The target is a ubiquitin family protein from Nitzschia inconspicua, possibly a single domain of it.

Target sequence: MVAPRKSSSRITGRNVALVKQIQRKKHQEELQRLASVKRKRKPMEVFVQILSGRCIALSVSPDDTIEEVSKKIKMKEGINPDQQMLLFNGLRLHEDAMVHDYNIYENSKLFLTIRGLGG

Starting minibinder sequence: MSLDELNIIFLKIMKRESEREERRIRREVKDPKEQKRKLRKAWEELDKKHNKAFQKIKKLIEQ

Predicted complex (target, then binder):
Amino acid sequence: MVAPRKSSSRITGRNVALVKQIQRKKHQEELQRLASVKRKRKPMEVFVQILSGRCIALSVSPDDTIEEVSKKIKMKEGINPDQQMLLFNGLRLHEDAMVHDYNIYENSKLFLTIRGLGG
Amino acid sequence: MSLDELNIIFLKIMKRESEREERRIRREVKDPKEQKRKLRKAWEELDKKHNKAFQKIKKLIEQ
């Protein structure tokens, strides 16, 4: 006489529910970790006057570094960041500083020249 | 003179003077760590000098 095998189907269903609960908990933990990452302030529009005479518009956050601004300029104009020299209000902008460190505001005009190729 | 023209003039001056100092320091200082330190210090000194002059002229333009 062979006894029926009944417990495996209930164990399988319970295992699926447990896996879904673990997955939801892991997802919730990831969302909470992402929420703790510092958020940048909303972007503002600034202008970059290139010495060649062209003026471009750029969307930058006060919390961008100048390195990030230089990368945005590269994306629009193809100028490598290490060849960019930026000026605002008599101050040269240094790559490790942030936009807000120079009191750059909405519609500010930055001035750009291209340094010689790193030959 | 406009403020745009002033910014352009100072950008040209700052570029020329920083490149001159950079060449001098790279020629005179061979230790890579000391070279980097002196380059940073030279740029800070030039920035301070040029900003002071810029603000003075900007104030005269804005009178």

All structures and binding effects here are model predictions, and experiments might show something different.

The first round mutates the binder with L11H and H50R. Leu11, on the first helix, nestles among the target's Leu51, Met85, Leu87, Phe111, Leu112 and Thr113, while His50, on the second, has no lasting contact. Predicted affinity decreases sharply, and the starting design remains the parent. The model finds no reliable bound arrangement. A polar histidine probably suits this greasy patch poorly, though H50R may contribute.

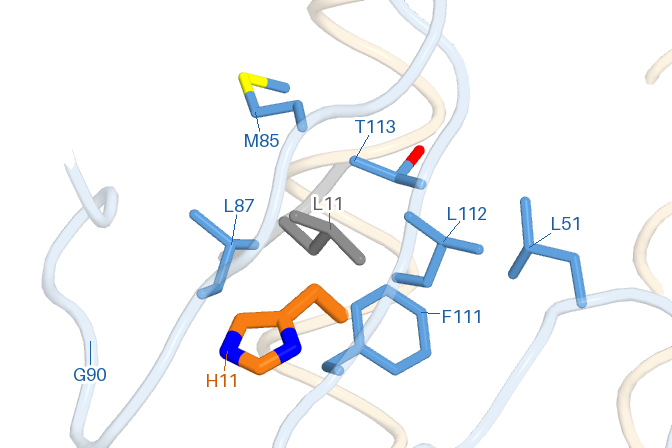
L11H beside the target's Met85, Leu87 and Phe111, with the old side chain in gray, the new one in orange and target residues in blue. Dashes in these pictures mark polar contacts in a single prediction; only those that persist from model to model count as bonds in the text.

Next come D4E and N51W. The binder's Asp4 forms a salt bridge with the target's Lys109 and rests against its Phe111; Asn51, on the second helix, lies against the target's Gly90 and Leu91. The variant is expected to be a much weaker binder and is dropped. It has no dependable pose, but glutamate's extra reach or tryptophan's bulk could be hard to accommodate.

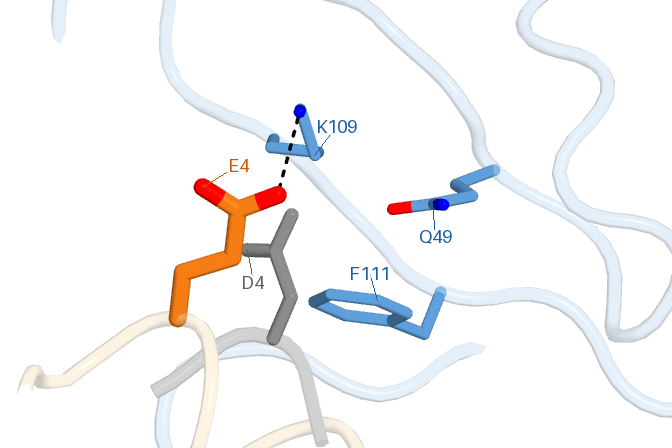
D4E with the target's Gln49, Lys109 and Phe111.

N7K and K15R both alter the first helix, where Asn7 touches the target's Leu87 and Phe111, and Lys15 meets its Thr113. By the model, this pair is far less likely to bind, so the parent stays. No convincing complex emerges. One possible cause is the charge that Lys7 brings next to hydrophobic target side chains.

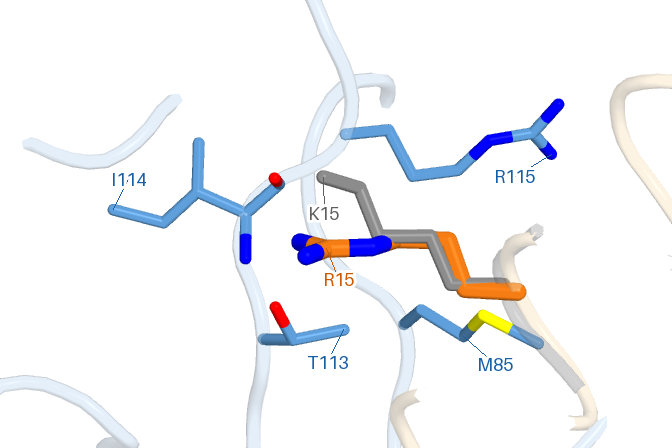
K15R near the target's Met85, Thr113 and Arg115.

Round four combines M14L and N51Y. The binder's Met14 leans on the target's Met85, Leu87 and Arg92, and Asn51 on the target's Gly90 and Leu91. Together the mutations are expected to enhance affinity, and the variant becomes the parent. Leu14 keeps the Met85 and Arg92 contacts, Tyr51 has the same neighbors as the asparagine, and the binder's Asp47 gains a salt bridge with the target's Arg92. A tyrosine ring may cover the loop more fully, but neither mutation can be credited alone.

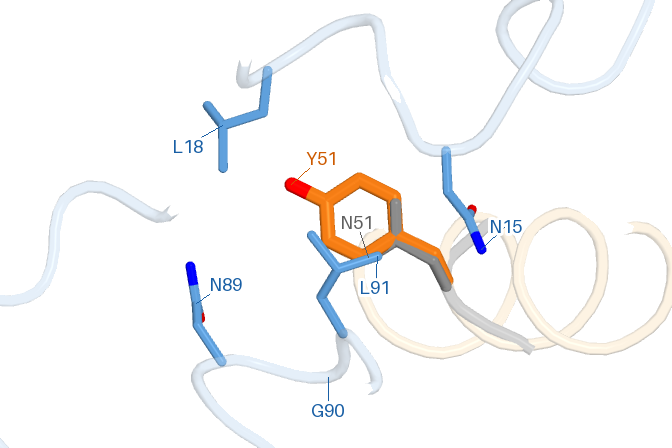
N51Y by the target's Asn89, Gly90 and Leu91.

K15N and Q55R follow. In the parent, Lys15 touches the target's Met85 and Thr113, and Gln55 hydrogen-bonds to the backbone of the target's Asn89. This design is predicted to bind better, and both mutations are carried forward. Asn15 retains the lysine's contacts, while Arg55 makes no persistent ones. The contacts do not explain the gain, although removing a positive charge near the target's Arg115 could help.

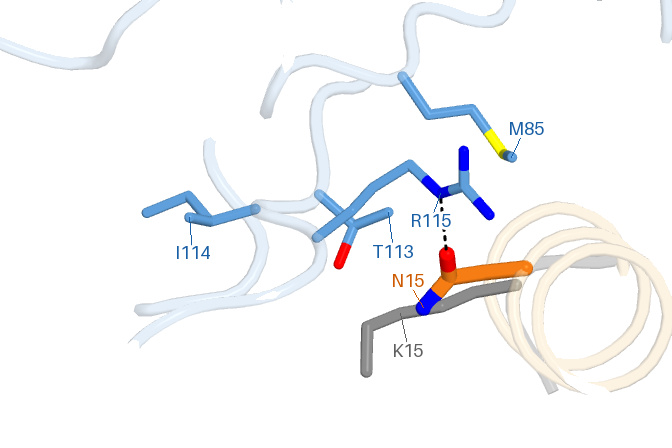
K15N alongside the target's Met85, Thr113, Ile114 and Arg115.

The sixth round makes D4V and R40Y. The binder's Asp4 pairs with the target's Lys109 and touches its Phe111, whereas Arg40 has no regular partner on the target. Predicted affinity decreases steeply, leaving the parent in place. Val4 still reaches Phe111 but cannot form the salt bridge, and Tyr40 adds no lasting contact. The missing charge pair is the most visible explanation.

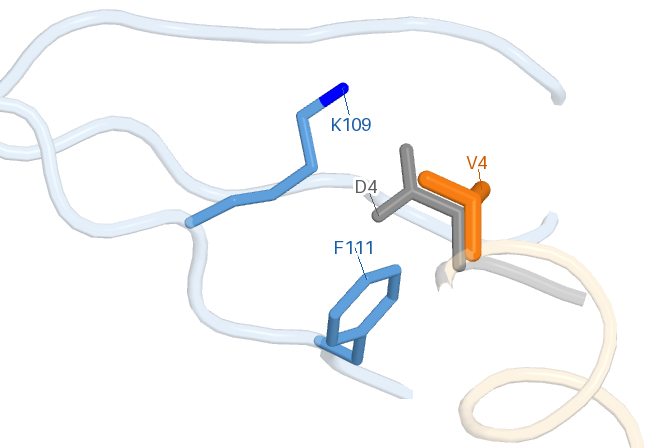
D4V next to the target's Lys109 and Phe111.

L11F and E19D change the binder's Leu11, seated in the hydrophobic patch around the target's Met85, Leu87 and Phe111, and Glu19, which only grazes the target's Arg115 and Gly116. The result is predicted to bind much worse and is set aside. The model cannot place it with confidence. Phenylalanine is hydrophobic too, so if position 11 is responsible, shape probably matters as well as greasiness.

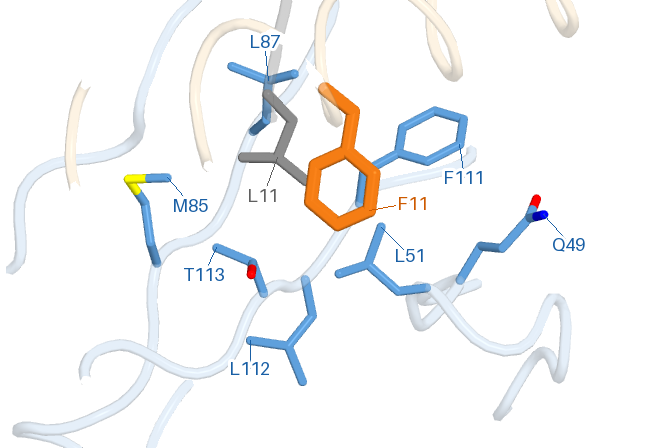
L11F among the target's Leu51, Met85, Leu87, Phe111 and Thr113.

On the second helix, round eight introduces L46K and D47Q. Leu46 makes no sustained contact, but Asp47 lies against the target's Arg92, forms a salt bridge with it and hydrogen-bonds to the target's His94. These mutations are expected to reduce affinity greatly and are not kept. No reliable pose remains. Glutamine lacks the charge that complements Arg92, and a lysine in place of Leu46 might also unsettle the binder's own fold.

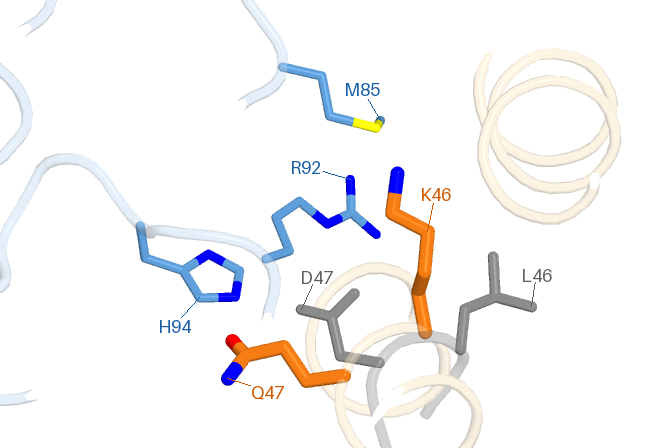
D47Q and L46K with the target's Met85, Arg92 and His94.

N15L and Y51Q revisit two mutated positions in the binder. Asn15 sits against the target's Met85 and Thr113, and Tyr51 against its Gly90 and Leu91. The model rates the variant far less likely to bind, and the parent stands. Without a trustworthy complex, the cause is uncertain: position 15 loses its small polar amide just as position 51 loses its ring.

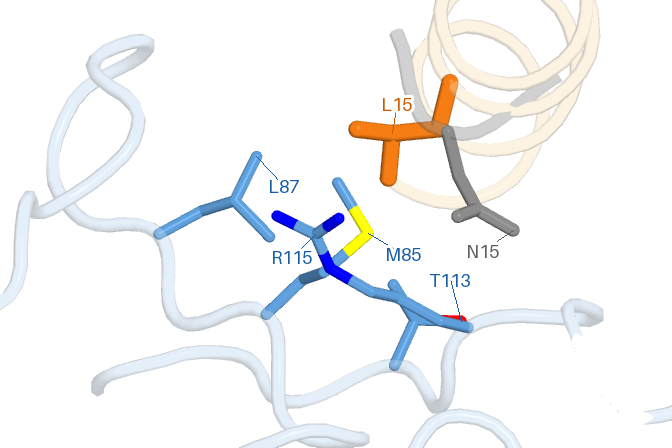
N15L near the target's Met85, Leu87, Thr113 and Arg115.

Round ten puts isoleucine at two sites through D4I and Y51I. The binder's Asp4 engages the target's Lys109 and Phe111, and Tyr51 covers the target's Gly90 and Leu91. A much weaker binder is expected, so neither mutation stays. Its placement is again unresolved. Isoleucine can neither pair with a lysine nor offer a flat face to a loop, and either shortcoming could matter.

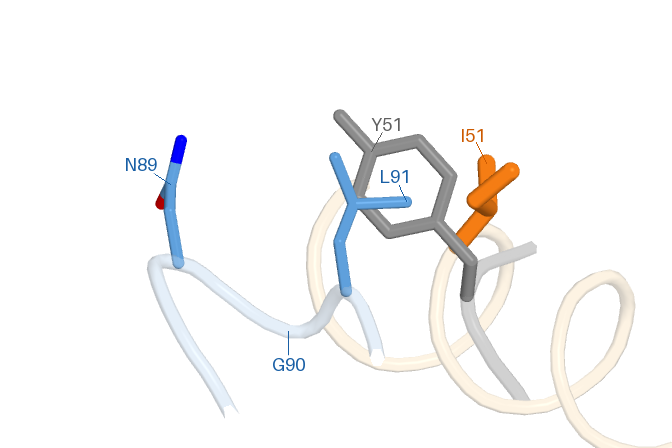
Y51I beside the target's Asn89, Gly90 and Leu91.

S18D and L39I come next. Ser18, on the first helix, hydrogen-bonds to the target's Arg92, while Leu39, on the second, has no stable contact. Predicted affinity increases, making this the new parent. Asp18 touches the target's Met85 and forms salt bridges with its Arg92 and Arg115; Ile39 remains out of steady contact. The binder's Arg40 also gains a salt bridge with the target's Asp96, and Leu14 eases away from Arg92. A carboxylate between arginines is the likely benefit, though S18D is not tested alone.

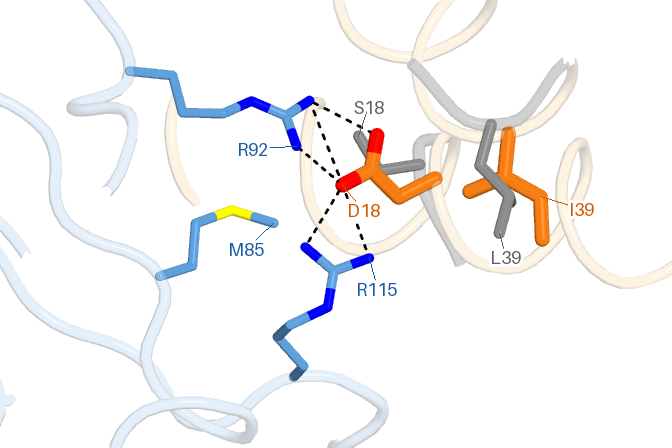
S18D and L39I with the target's Met85, Arg92 and Arg115.

The twelfth round pairs L14M with D47Y. The binder's Leu14 now just brushes the target's Met85, Leu87 and Arg92, while Asp47 holds the target's Arg92 and His94. The variant is predicted to bind far worse and is discarded. It adopts a different pose, with Met14 against the target's Phe111. Tyr47 meets the target's Gln49, Leu51, Ser52, Gly53 and Phe111, and hydrogen-bonds to the Leu51 backbone. The shift suggests that Asp47 helps set the binder's orientation.

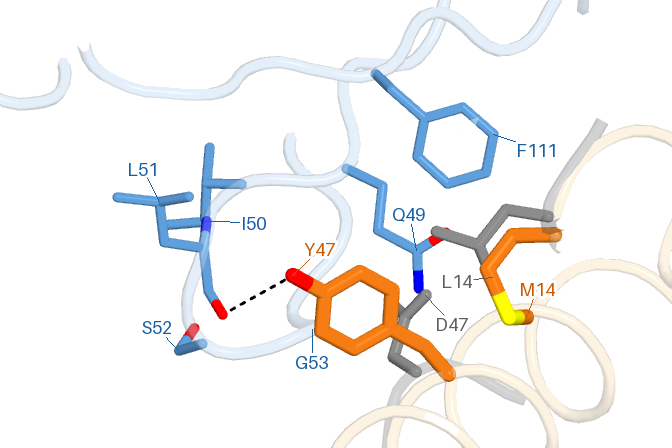
D47Y and L14M by the target's Gln49, Leu51, Ser52, Gly53 and Phe111.

D4I and D18N each remove a negative charge from the binder. Asp4 pairs with the target's Lys109 beside Phe111, and Asp18 bridges the target's Arg92 and Arg115 beside Met85. This is expected to reduce affinity substantially, and the parent is retained. Ile4 keeps only Phe111, and Asn18 makes just glancing contact with Met85 and Arg92. The binder's Asn7 and Asn15 also lose hydrogen bonds that, in this parent, reach the backbone of the target's Asn89 and Ile114, respectively. Asparagine is close to aspartate in size, which points to charge as what position 18 needs, although D4I clouds the comparison.

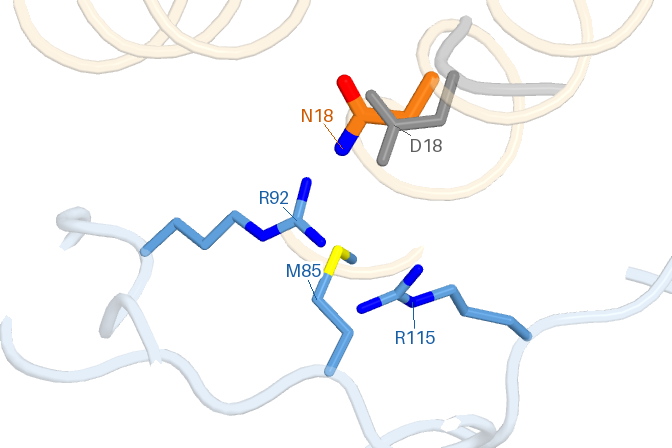
D18N with the target's Met85, Arg92 and Arg115.

Round fourteen brings L11Y and D18G. The binder's Leu11 fills the target's hydrophobic patch, and Asp18 links the target's Arg92 and Arg115. Binding becomes much less likely by the model, and the variant is dropped. Tyr11 reaches only the target's Leu87 and Phe111, and Gly18 has no lasting contact. The binder's Glu19 gains a hydrogen bond to the backbone of the target's Gly116, but Asn7 loses its hold on the target's Leu87, Asn89 and Gly90. The ring probably seats poorly, while glycine gives up the salt bridges and may loosen the helix.

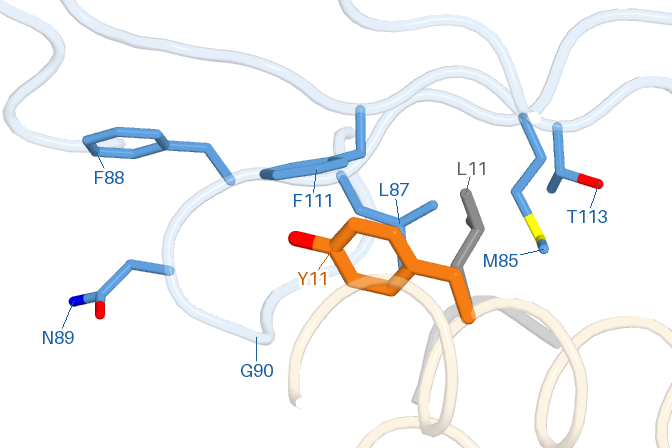
L11Y near the target's Met85, Leu87, Gly90 and Phe111.

With D4N and L14V, the binder changes Asp4, partner of the target's Lys109 and Phe111, and Leu14, lightly in touch with the target's Met85, Leu87 and Arg92. Predicted affinity decreases markedly, so the parent holds. Asn4 keeps Phe111 and hydrogen-bonds to Lys109, and Val14 rests on Met85. The binder's Asn7 again loses the target's Leu87, Asn89 and Gly90. A neutral hydrogen bond may be a poor substitute for the salt bridge, and valine is less suited to helices than leucine.

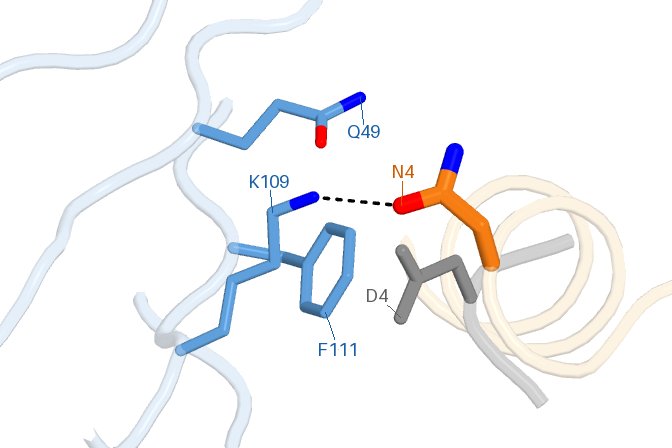
D4N beside the target's Gln49, Lys109 and Phe111.

K12Y and N15G make up round sixteen. The binder's Lys12 touches the target's Leu51 and Gly119. Asn15 lies against the target's Met85 and Thr113 and, in this parent, hydrogen-bonds to the backbone of its Ile114, Gly116 and Leu117. The variant is expected to be a weaker binder and is not adopted. Tyr12 finds no steady partner, Gly15 only skims Met85, and the binder's Ile8 slips off the target's Leu51. Both mutations plausibly loosen the grip on the target's C-terminal tail.

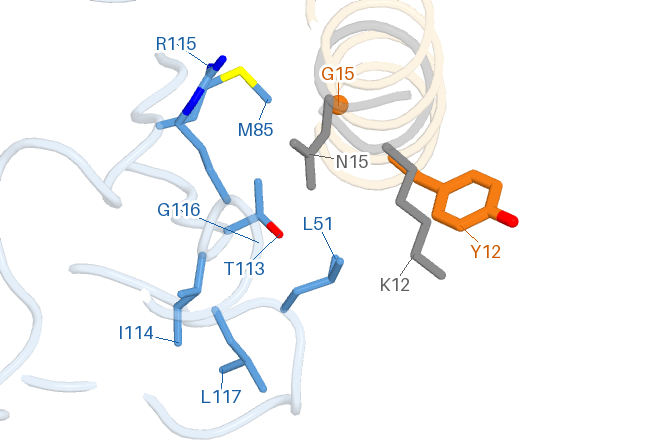
N15G and K12Y with the target's Leu51, Met85, Thr113, Ile114, Gly116 and Leu117.

Another round combines D4N with L14M, replacing the aspartate that meets the target's Lys109 and Phe111 and the leucine that grazes its Met85, Leu87 and Arg92. The design is predicted to bind worse, and the parent is unchanged. Asn4 touches only Phe111, Met14 settles against Met85 and Leu87, and the binder's Glu22 loses its salt bridge with the target's Arg115. The decline is smaller than with D4N and L14V, suggesting that methionine is better tolerated than valine at position 14.

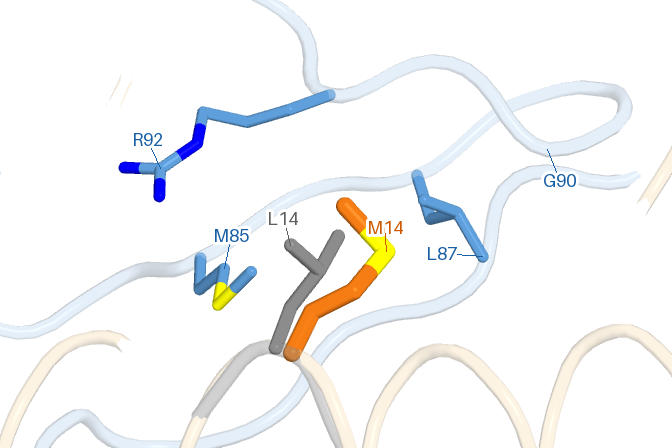
L14M among the target's Met85, Leu87, Gly90 and Arg92.

Round eighteen makes D4F and K58L. The binder's Asp4 contacts the target's Lys109 and Phe111, and Lys58, late in the second helix, hydrogen-bonds to the target's Asn89. The pair is expected to reduce affinity and is left out. Phe4 lies against the target's Gln49 and Phe111, while Leu58 makes no lasting contact. The binder's Asn7 and Leu11 also lose some of their contacts. The added aromatic packing apparently does not repay the lost polar interactions.

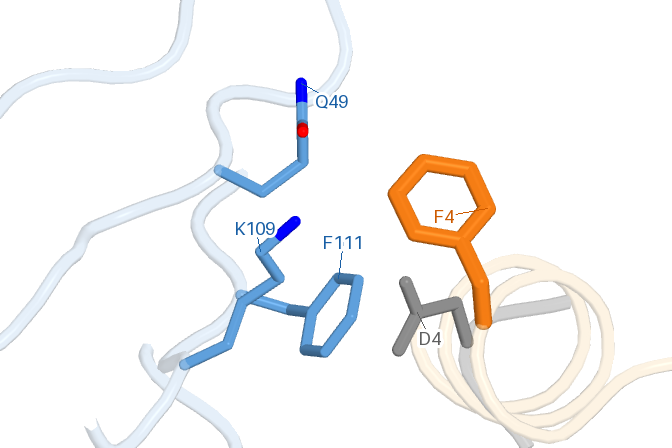
D4F with the target's Gln49, Lys109 and Phe111.

The best design overall is the parent from round eleven, carrying M14L, K15N, S18D, L39I, N51Y and Q55R. It is predicted to bind far better than the starting design, and its interface is modelled with confidence.

Final sequence: MSLDELNIIFLKILNREDEREERRIRREVKDPKEQKRKIRKAWEELDKKHYKAFRKIKKLIEQ

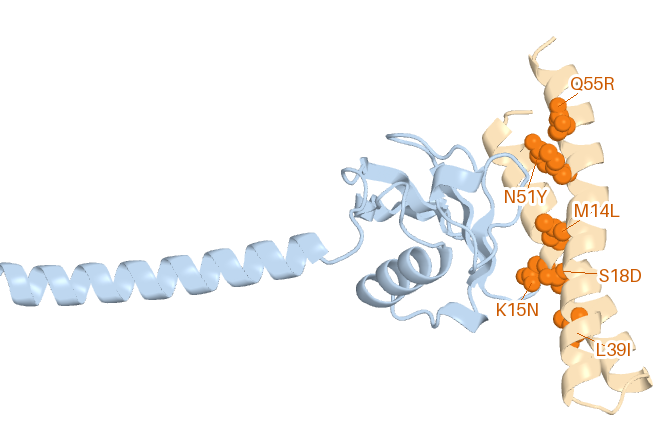
The final complex, with the target in pale blue, the binder in pale orange and side chains that differ from the start as orange spheres.

Against this target, the predictions favor a hydrophobic center ringed by matched charges, though paired mutations make each position's role an inference. The center is the binder's Leu11, supported by Ile8, on the target strands bearing Met85, Leu87 and Phe111 and the nearby Leu51. Around it, the binder's acidic residues answer the target's basic ones: Asp4 meets Lys109, Asp18 meets Arg92 and Arg115, Glu22 meets Arg115, and Asp47 meets Arg92 and His94. The binder's Arg40 supplies the reverse pairing with the target's Asp96.

The predictions also favor small amides at binder positions 7 and 15, where asparagines bond to the backbone of the target's Asn89–Gly90 loop and its tail, respectively. The binder's Tyr51 and Phe54 lay aromatic rings against that loop, with Lys58 adding a hydrogen bond. The changes to avoid, by the model, are rings at position 11, valine at 14, replacing Asn15 or Tyr51, and removing the carboxylates at 4, 18 or 47. At position 4, even glutamate appears only in a design predicted to bind much worse, so aspartate is the safest choice.